The target is a TPR repeat-containing protein from Oscillatoriales: MLSSRRSQKKKVASKTDPISHYRHLLQASPNNPDLHQELGQLLHSQGQTQLAIAHYQKAIDLQPGPVHLWFYRNLGEAMVTDEHSRRP

The starting binder is an 83-residue minibinder: SRLLQELVDKAGDILIEILENLPPEEIRRSLPELRRKFRRELKKFAPKIPPSMSREEFDEMVESIVDIYMRVIEIYLEDMAKQ

The two are predicted to dock like this:
């Protein structure tokens, strides 16, 4: 049961776990800035803001010029959320 | 919070306006003025402070957001310097 779930997780987890889906896509295309941006947005929506910031920064670093300005807007939103979510 | 999201939405709009309309060297020369612009625009939300938040808490929230968006501008300028 658990081992077949891990095997299907490689194929099927992309349908039931969106984060695993994007990590799988990134295994095939690790330098795709749009995938990093999309994974960052998903992580942010789930409250994992430090990981979201890392992926947003990776998307910015990977962009060929000209840069997509909304990457910087998304980075700012995640940074504010991270700063204000650490307060008790 | 709803106020935090409104402030962030406004700060994002200001950020995009700056980056779309000013070349990097002008942005760099204008950093103090841009900081004042962010602060001024965000403080216009003072009438929307909810009863659960003090004015001091609102001012701290605004300053925190301003600091963050000034850092985002610095990241942008660093990236443009590499181009």
């Amino acid at each position: 049961m658990l081992s077949s779930r891990r095997s299907q997780k490689k194929k099927v987890a992309s349908k039931t776990d969106p984060i695993s889906h994007y990590r799988h896509l990134l295994q095939a295309s690790p330098n795709n800035p749009d995938l990093h941006q999309e994974l960052g947005q998903l992580l942010h929506s789930q409250g994992q803001t430090q990981l979201a910031i890392a992926h947003y920064q990776k998307a910015i670093d990977l962009q060929p010029g000209p840069v997509h300005l909304w990457f910087y807007r998304n980075l700012g939103e995640a940074m504010v959320t991270d700063e204000h979510s650490r307060r008790p | 919070s709803r106020l935090l999201q409104e402030l962030v939405d406004k700060a994002g709009d200001i950020l995009i306006e700056i980056l779309e309309n000013l070349p990097p060297e002008e942005i760099r020369r204008s950093l103090p003025e841009l900081r004042r612009k962010f602060r001024r625009e965000l403080k216009k939300f003072a009438p929307k402070i909810p009863p659960s938040m003090s004015r001091e808490e609102f001012d701290e929230m605004v300053e925190s957001i301003v600091d963050i968006y000034m850092r985002v501008i610095e990241i942008y300028l660093e990236d443009m310097a590499k181009q």

The site is a largely helical surface of the target, running from about Ile60 to His84. Binder helix 1 lies along target Leu69, Arg73 and Glu77, while helix 3 covers target Tyr72, Met79 and Val80. All complexes here are computed models, so every binding outcome is a prediction rather than a measurement. Each round swaps binder residues in the template, the best design so far.

Round 1 is E20L+S64Y. Glu20 rests on target Leu69, and Ser64 only grazes target Glu83. Predicted affinity stays level with the template. Leu20 keeps the Leu69 contact, while Tyr64 meets target Glu83, His84 and Arg87 and hydrogen-bonds to His84. More contact need not mean a better design, and neither swap is kept.

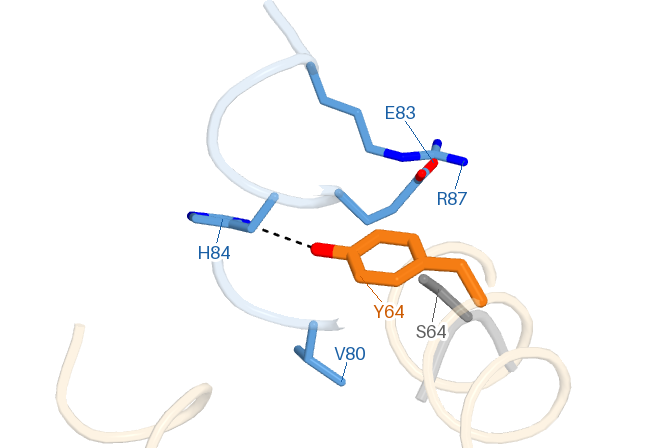
S64Y near target Glu83, His84 and Arg87, with the old side chain gray, the new one orange and target residues blue. Only one of the repeated predictions is pictured each time, with dashes for its possible hydrogen bonds; the text follows the consensus of the predictions, so the two can differ.

Round 2 is D79Q. Asp79, on helix 3, hydrogen-bonds to target Tyr72 but sits near the like charge of target Asp61. The swap is predicted to favor binding. Gln79 gives up that bond and packs against target Ile60, and binder Gly12 gains a backbone hydrogen bond to target Arg73. A longer, neutral side chain probably adds reach while easing repulsion. This becomes the template.

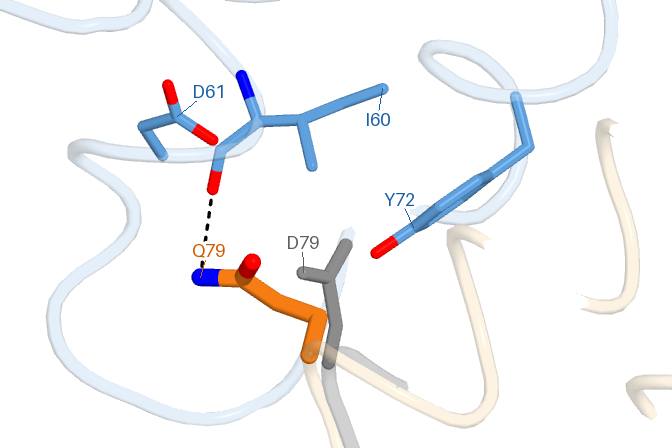
D79Q with target Ile60, Asp61 and Tyr72.

Round 3, P32R+K43R, changes helix 2 residues that have no lasting target contact. Modeled binding is on par with the template, which stands. Neither arginine engages the target, which likely explains the tie.

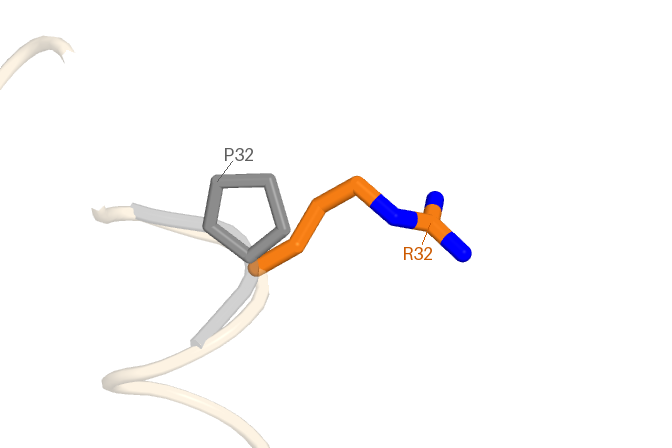
P32R, with no target residue close enough to draw.

Round 4 is Q5R+D9R. Gln5 has no stable partner, while Asp9 bonds through its backbone to target Arg73 and lies near the acidic target Glu77. Predicted affinity holds level, and the template stays. Arg9 keeps the backbone bond and removes the like-charge pairing, but neither arginine forms a salt bridge.

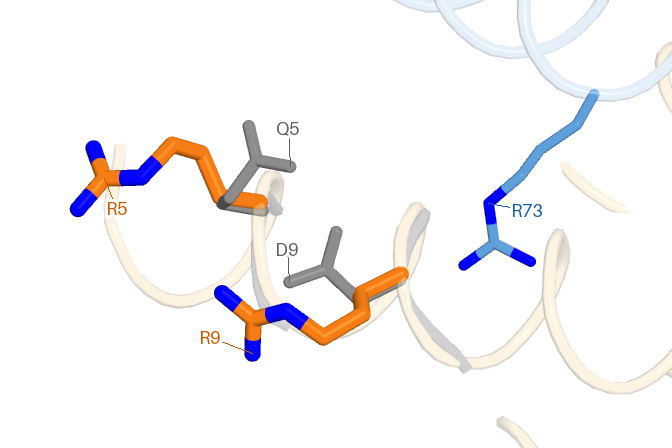
Q5R and D9R with target Arg73.

Round 5 takes P32R alone, at a proline away from the interface. It is binding-neutral in the model and is not kept. Arg32 again finds no partner.

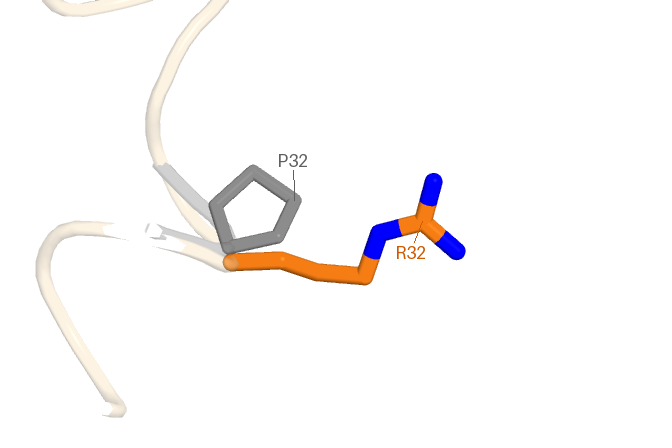
P32R, with no target residue in drawing range.

Round 6 is D13S+I16L. Asp13 forms a salt bridge with target Arg73, and Ile16 packs against target Leu69 and Arg73. Predicted binding matches that of the template, which stands. Leu16 preserves the packing, but the salt bridge goes, as do the backbone bonds from binder Asp9 and Gly12. These polar links appear to contribute little on balance.

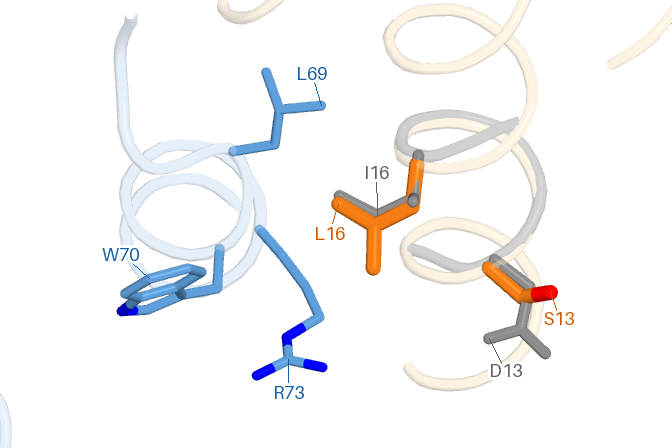
D13S and I16L with target Leu69, Trp70 and Arg73.

Round 7 is G12D+I68F. Gly12 makes its backbone bond to target Arg73, and Ile68 nestles against target Met79, Val80 and Glu83. Predicted affinity falls sharply, and the pair is dropped. The model cannot place this binder reliably, so there are no new contacts to read. Either larger residue could crowd the interface.

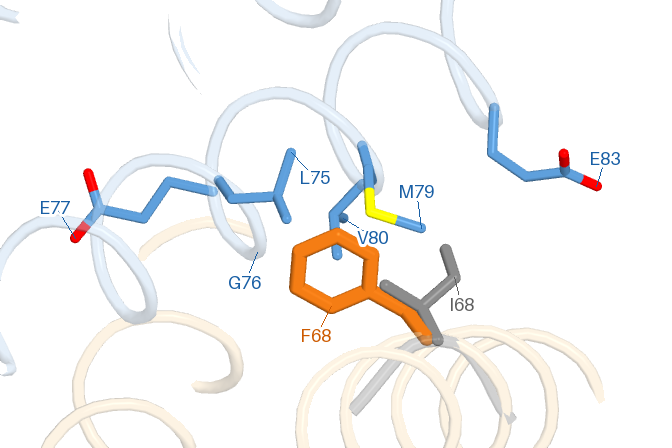
I68F, laid onto the template's pose, with target Gly76, Met79, Val80 and Glu83.

Round 8, G12E+I16M, changes the same glycine and the isoleucine lying on target Leu69 and Arg73. The pair strongly disfavors predicted binding and is discarded. Again no trustworthy arrangement emerges. Both this round and the previous one put an acid at position 12, which may lack room or sit too near target Glu77, though neither isolates that swap.

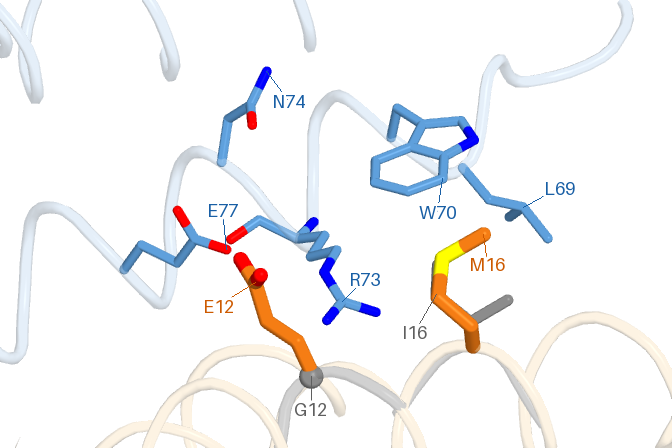
G12E and I16M, laid onto the template's pose, with target Leu69, Arg73 and Glu77.

Round 9 is I65L+Q83L. Ile65 packs on target Val80, and Gln83, at the binder's tail, brushes target Gly65. Modeled binding is worse, so the template stays. Leu65 still meets Val80, and Leu83 lies on target Gly65 and Pro66. However, binder Val8 leaves target Glu77 and binder Met61 leaves target His84. The helices may sit less well, but we cannot say which swap is responsible.

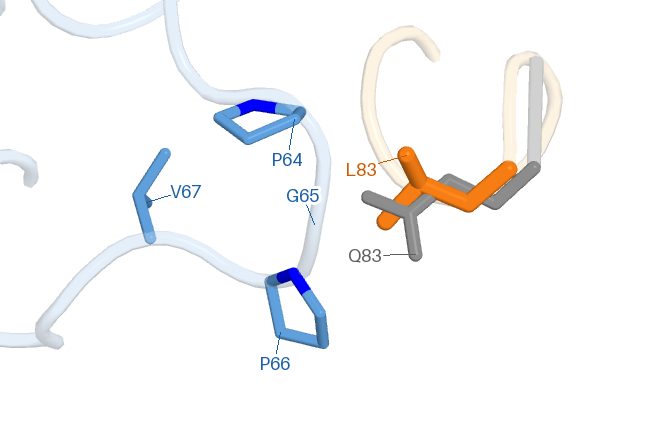
Q83L with target Pro64, Gly65, Pro66 and Val67.

Round 10 is D13S alone, replacing the salt-bridge partner of target Arg73. Predicted affinity stays level, and the template is unchanged. Ser13 hardly reaches the arginine, and binder Gly12 loses its bond to it. The bridge seems dispensable, perhaps because water solvates these charges about as well as they satisfy each other.

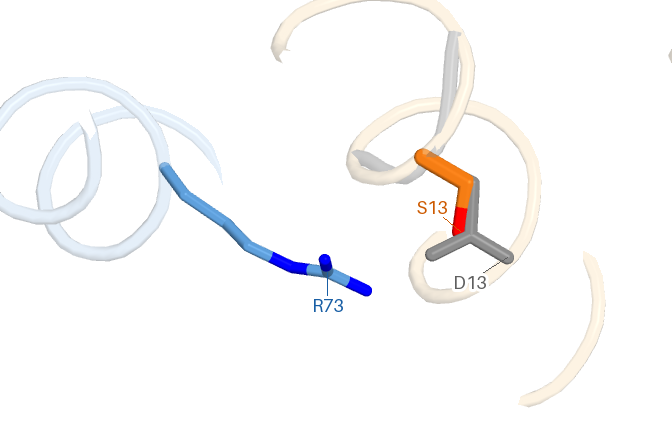
D13S with target Arg73.

Round 11 is D9R alone, at the aspartate bonded to target Arg73 and close to target Glu77. It is predicted to be binding-neutral and is set aside. The bond survives, as a backbone bond can, and any repulsion from Glu77 was presumably mild.

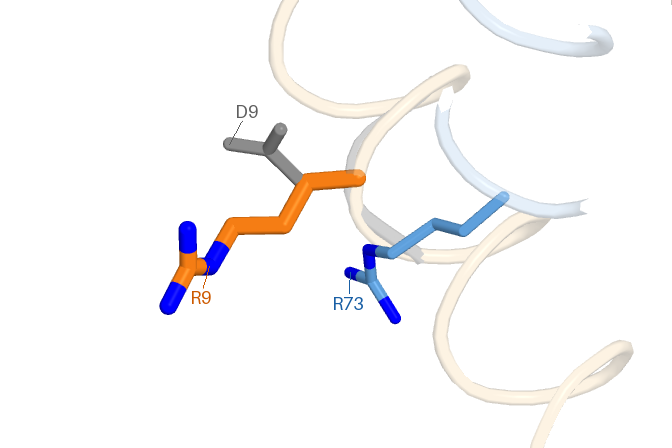
D9R with target Arg73.

Round 12 is R2E+M80A. Neither Arg2 on helix 1 nor Met80 on helix 3 has a persistent target contact. Predicted binding is better than that of the template, and both swaps carry forward. The new residues make no lasting contact either, although binder Gln83 now settles on target Gly65. The contacts do not really explain this gain.

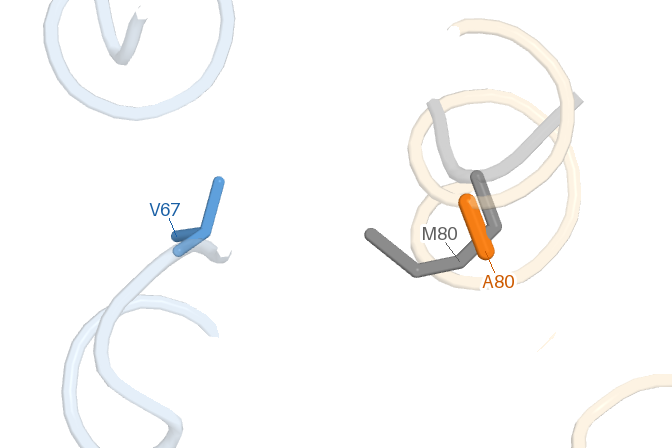
M80A with target Val67.

Round 13 is V8Y+Q79K. Val8 touches target Glu77 and Val80. Gln79 by now packs on target Ile60 and Val67 and hydrogen-bonds to the Ile60 backbone. Predicted affinity rises, and this becomes the template. Tyr8 spreads over target Val80, Thr81 and His84, hydrogen-bonding to the histidine. Lys79 retains the packing and bonds to the backbone of target Ile60, Asp61 and Gln63. Its positive tip plausibly suits the carbonyls exposed where that helix ends, but either swap could supply the gain.

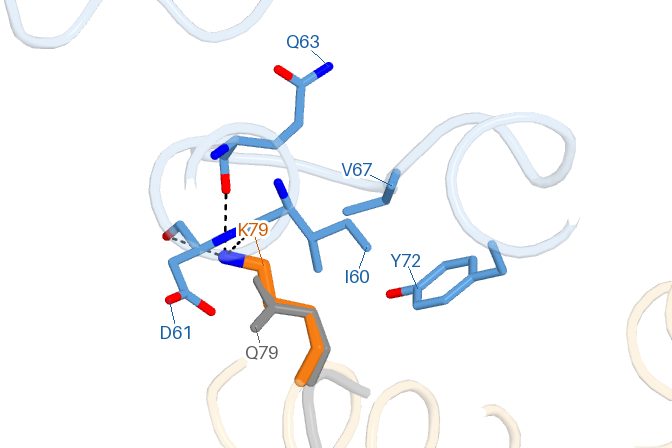
Q79K with target Ile60, Asp61, Gln63 and Val67.

Round 14 applies D13S to this template, where Asp13 still pairs with target Arg73. The swap is binding-neutral in the model and is not kept. Ser13 has no stable partner, reinforcing the impression that the bridge is optional.

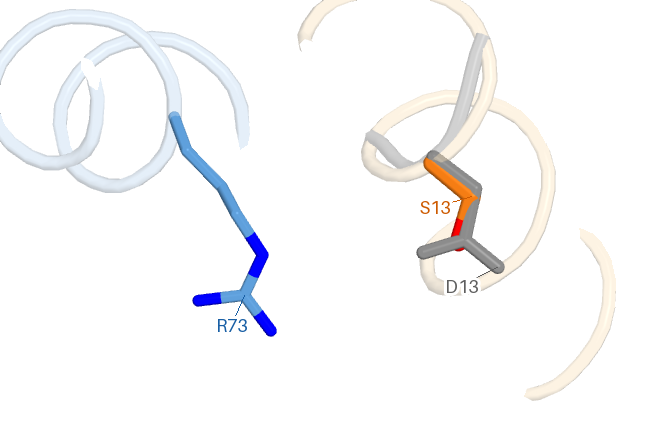
D13S beside target Arg73.

Round 15 is I68M+K79A. Ile68 sits against target Met79, Val80 and Glu83, and Lys79 holds the target backbone around Asp61. Predicted binding is far worse, and the template stays. Met68 touches the same residues as before. Ala79 loses the lysine's contacts and instead makes a main-chain bond with target Gly65. That loss is a likely cause, though the more flexible methionine may contribute.

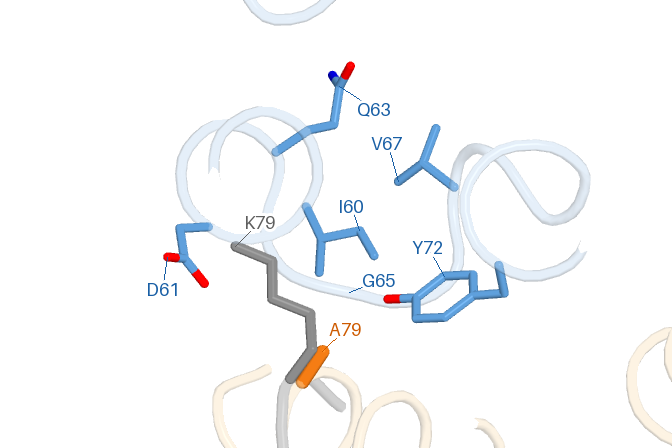
K79A with target Ile60, Asp61, Gln63 and Gly65.

Round 16, I65V+K79A, changes the same lysine along with Ile65, which now contacts target Val80 and His84. Predicted affinity falls, and the pair is dropped. Val65 reaches only Val80, binder Tyr8 loses its hold on His84, and Ala79 merely skims target Ile60 and Tyr72. Shorter side chains probably loosen both ends of the interface.

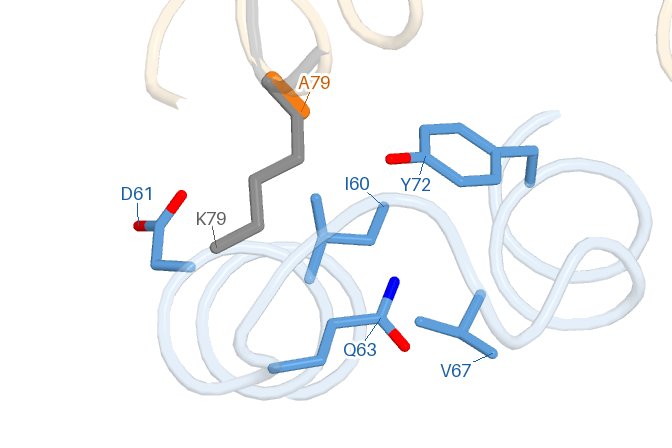
K79A with target Ile60, Asp61, Gln63 and Tyr72.

Round 17 is Y76R, on helix 3, where Tyr76 leans on target Tyr72. It is predicted to be binding-neutral, so the template stands. Arg76 packs on the same ring, suggesting that a long side chain can stand in for an aromatic one here.

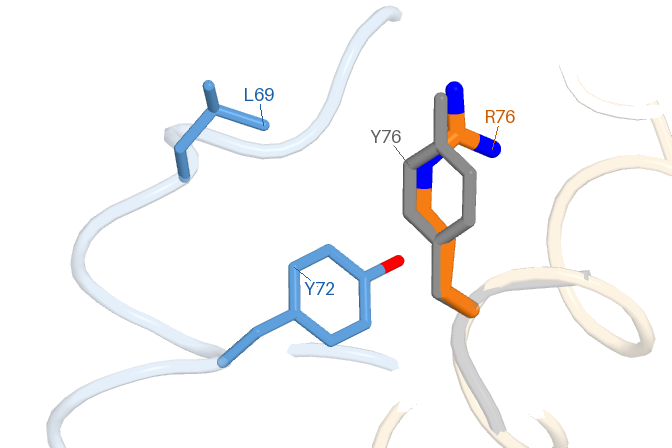
Y76R with target Leu69 and Tyr72.

Round 18 is K79A alone, at the lysine that packs on target Ile60 and Val67 and bonds to the nearby backbone. Modeled binding is worse, and the lysine stays. Ala79 loses those contacts and scarcely reaches target Tyr72, apparently lacking both the length and the hydrogen-bond donor. The drop is smaller than in round 15, hinting that I68M carried its own cost.

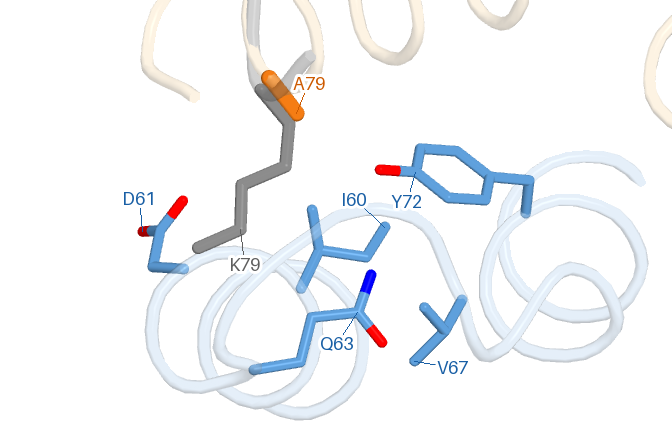
K79A with target Ile60, Asp61, Gln63 and Val67.

The best design comes from round 13. It differs from the start by R2E+V8Y+D79K+M80A and is predicted to bind far better, with a confidently modeled interface: SELLQELYDKAGDILIEILENLPPEEIRRSLPELRRKFRRELKKFAPKIPPSMSREEFDEMVESIVDIYMRVIEIYLEKAAKQ

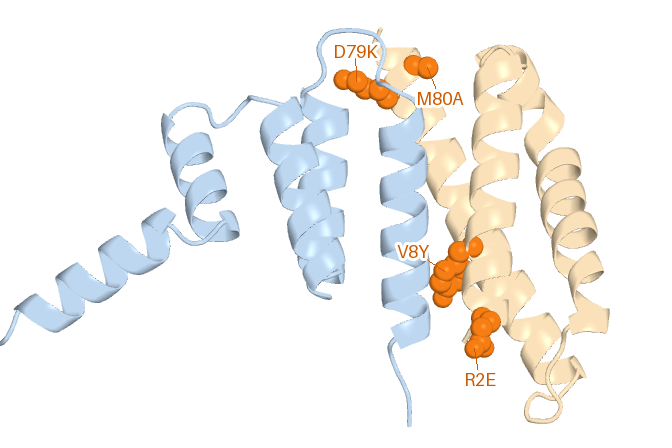
The final complex, with the target pale blue, the binder pale orange and side chains changed from the start as orange spheres.

What does this target want? The predictions favor a long hydrogen-bond donor at binder position 79, lysine in the best design, lying across target Ile60 and Val67 and reaching the backbone around Asp61. Aspartate and alanine are both to be avoided there.

They also favor keeping the hydrophobic face. Binder Leu15, Ile16, Leu19 and Val72 cover target Leu69 and Tyr72, while binder Ile65, Ile68 and Tyr69 surround target Val80. Tyr8 extends that patch to target His84, although its benefit, like that of Glu2 and Ala80, is seen only in combination.

On similarly paired evidence, the predictions favor leaving Gly12 small and uncharged and keeping isoleucine at binder positions 65 and 68. Positions 9, 13, 32 and 76 tolerate the replacements tried, so the charge at position 9 and the salt bridge to target Arg73 seem to need little attention.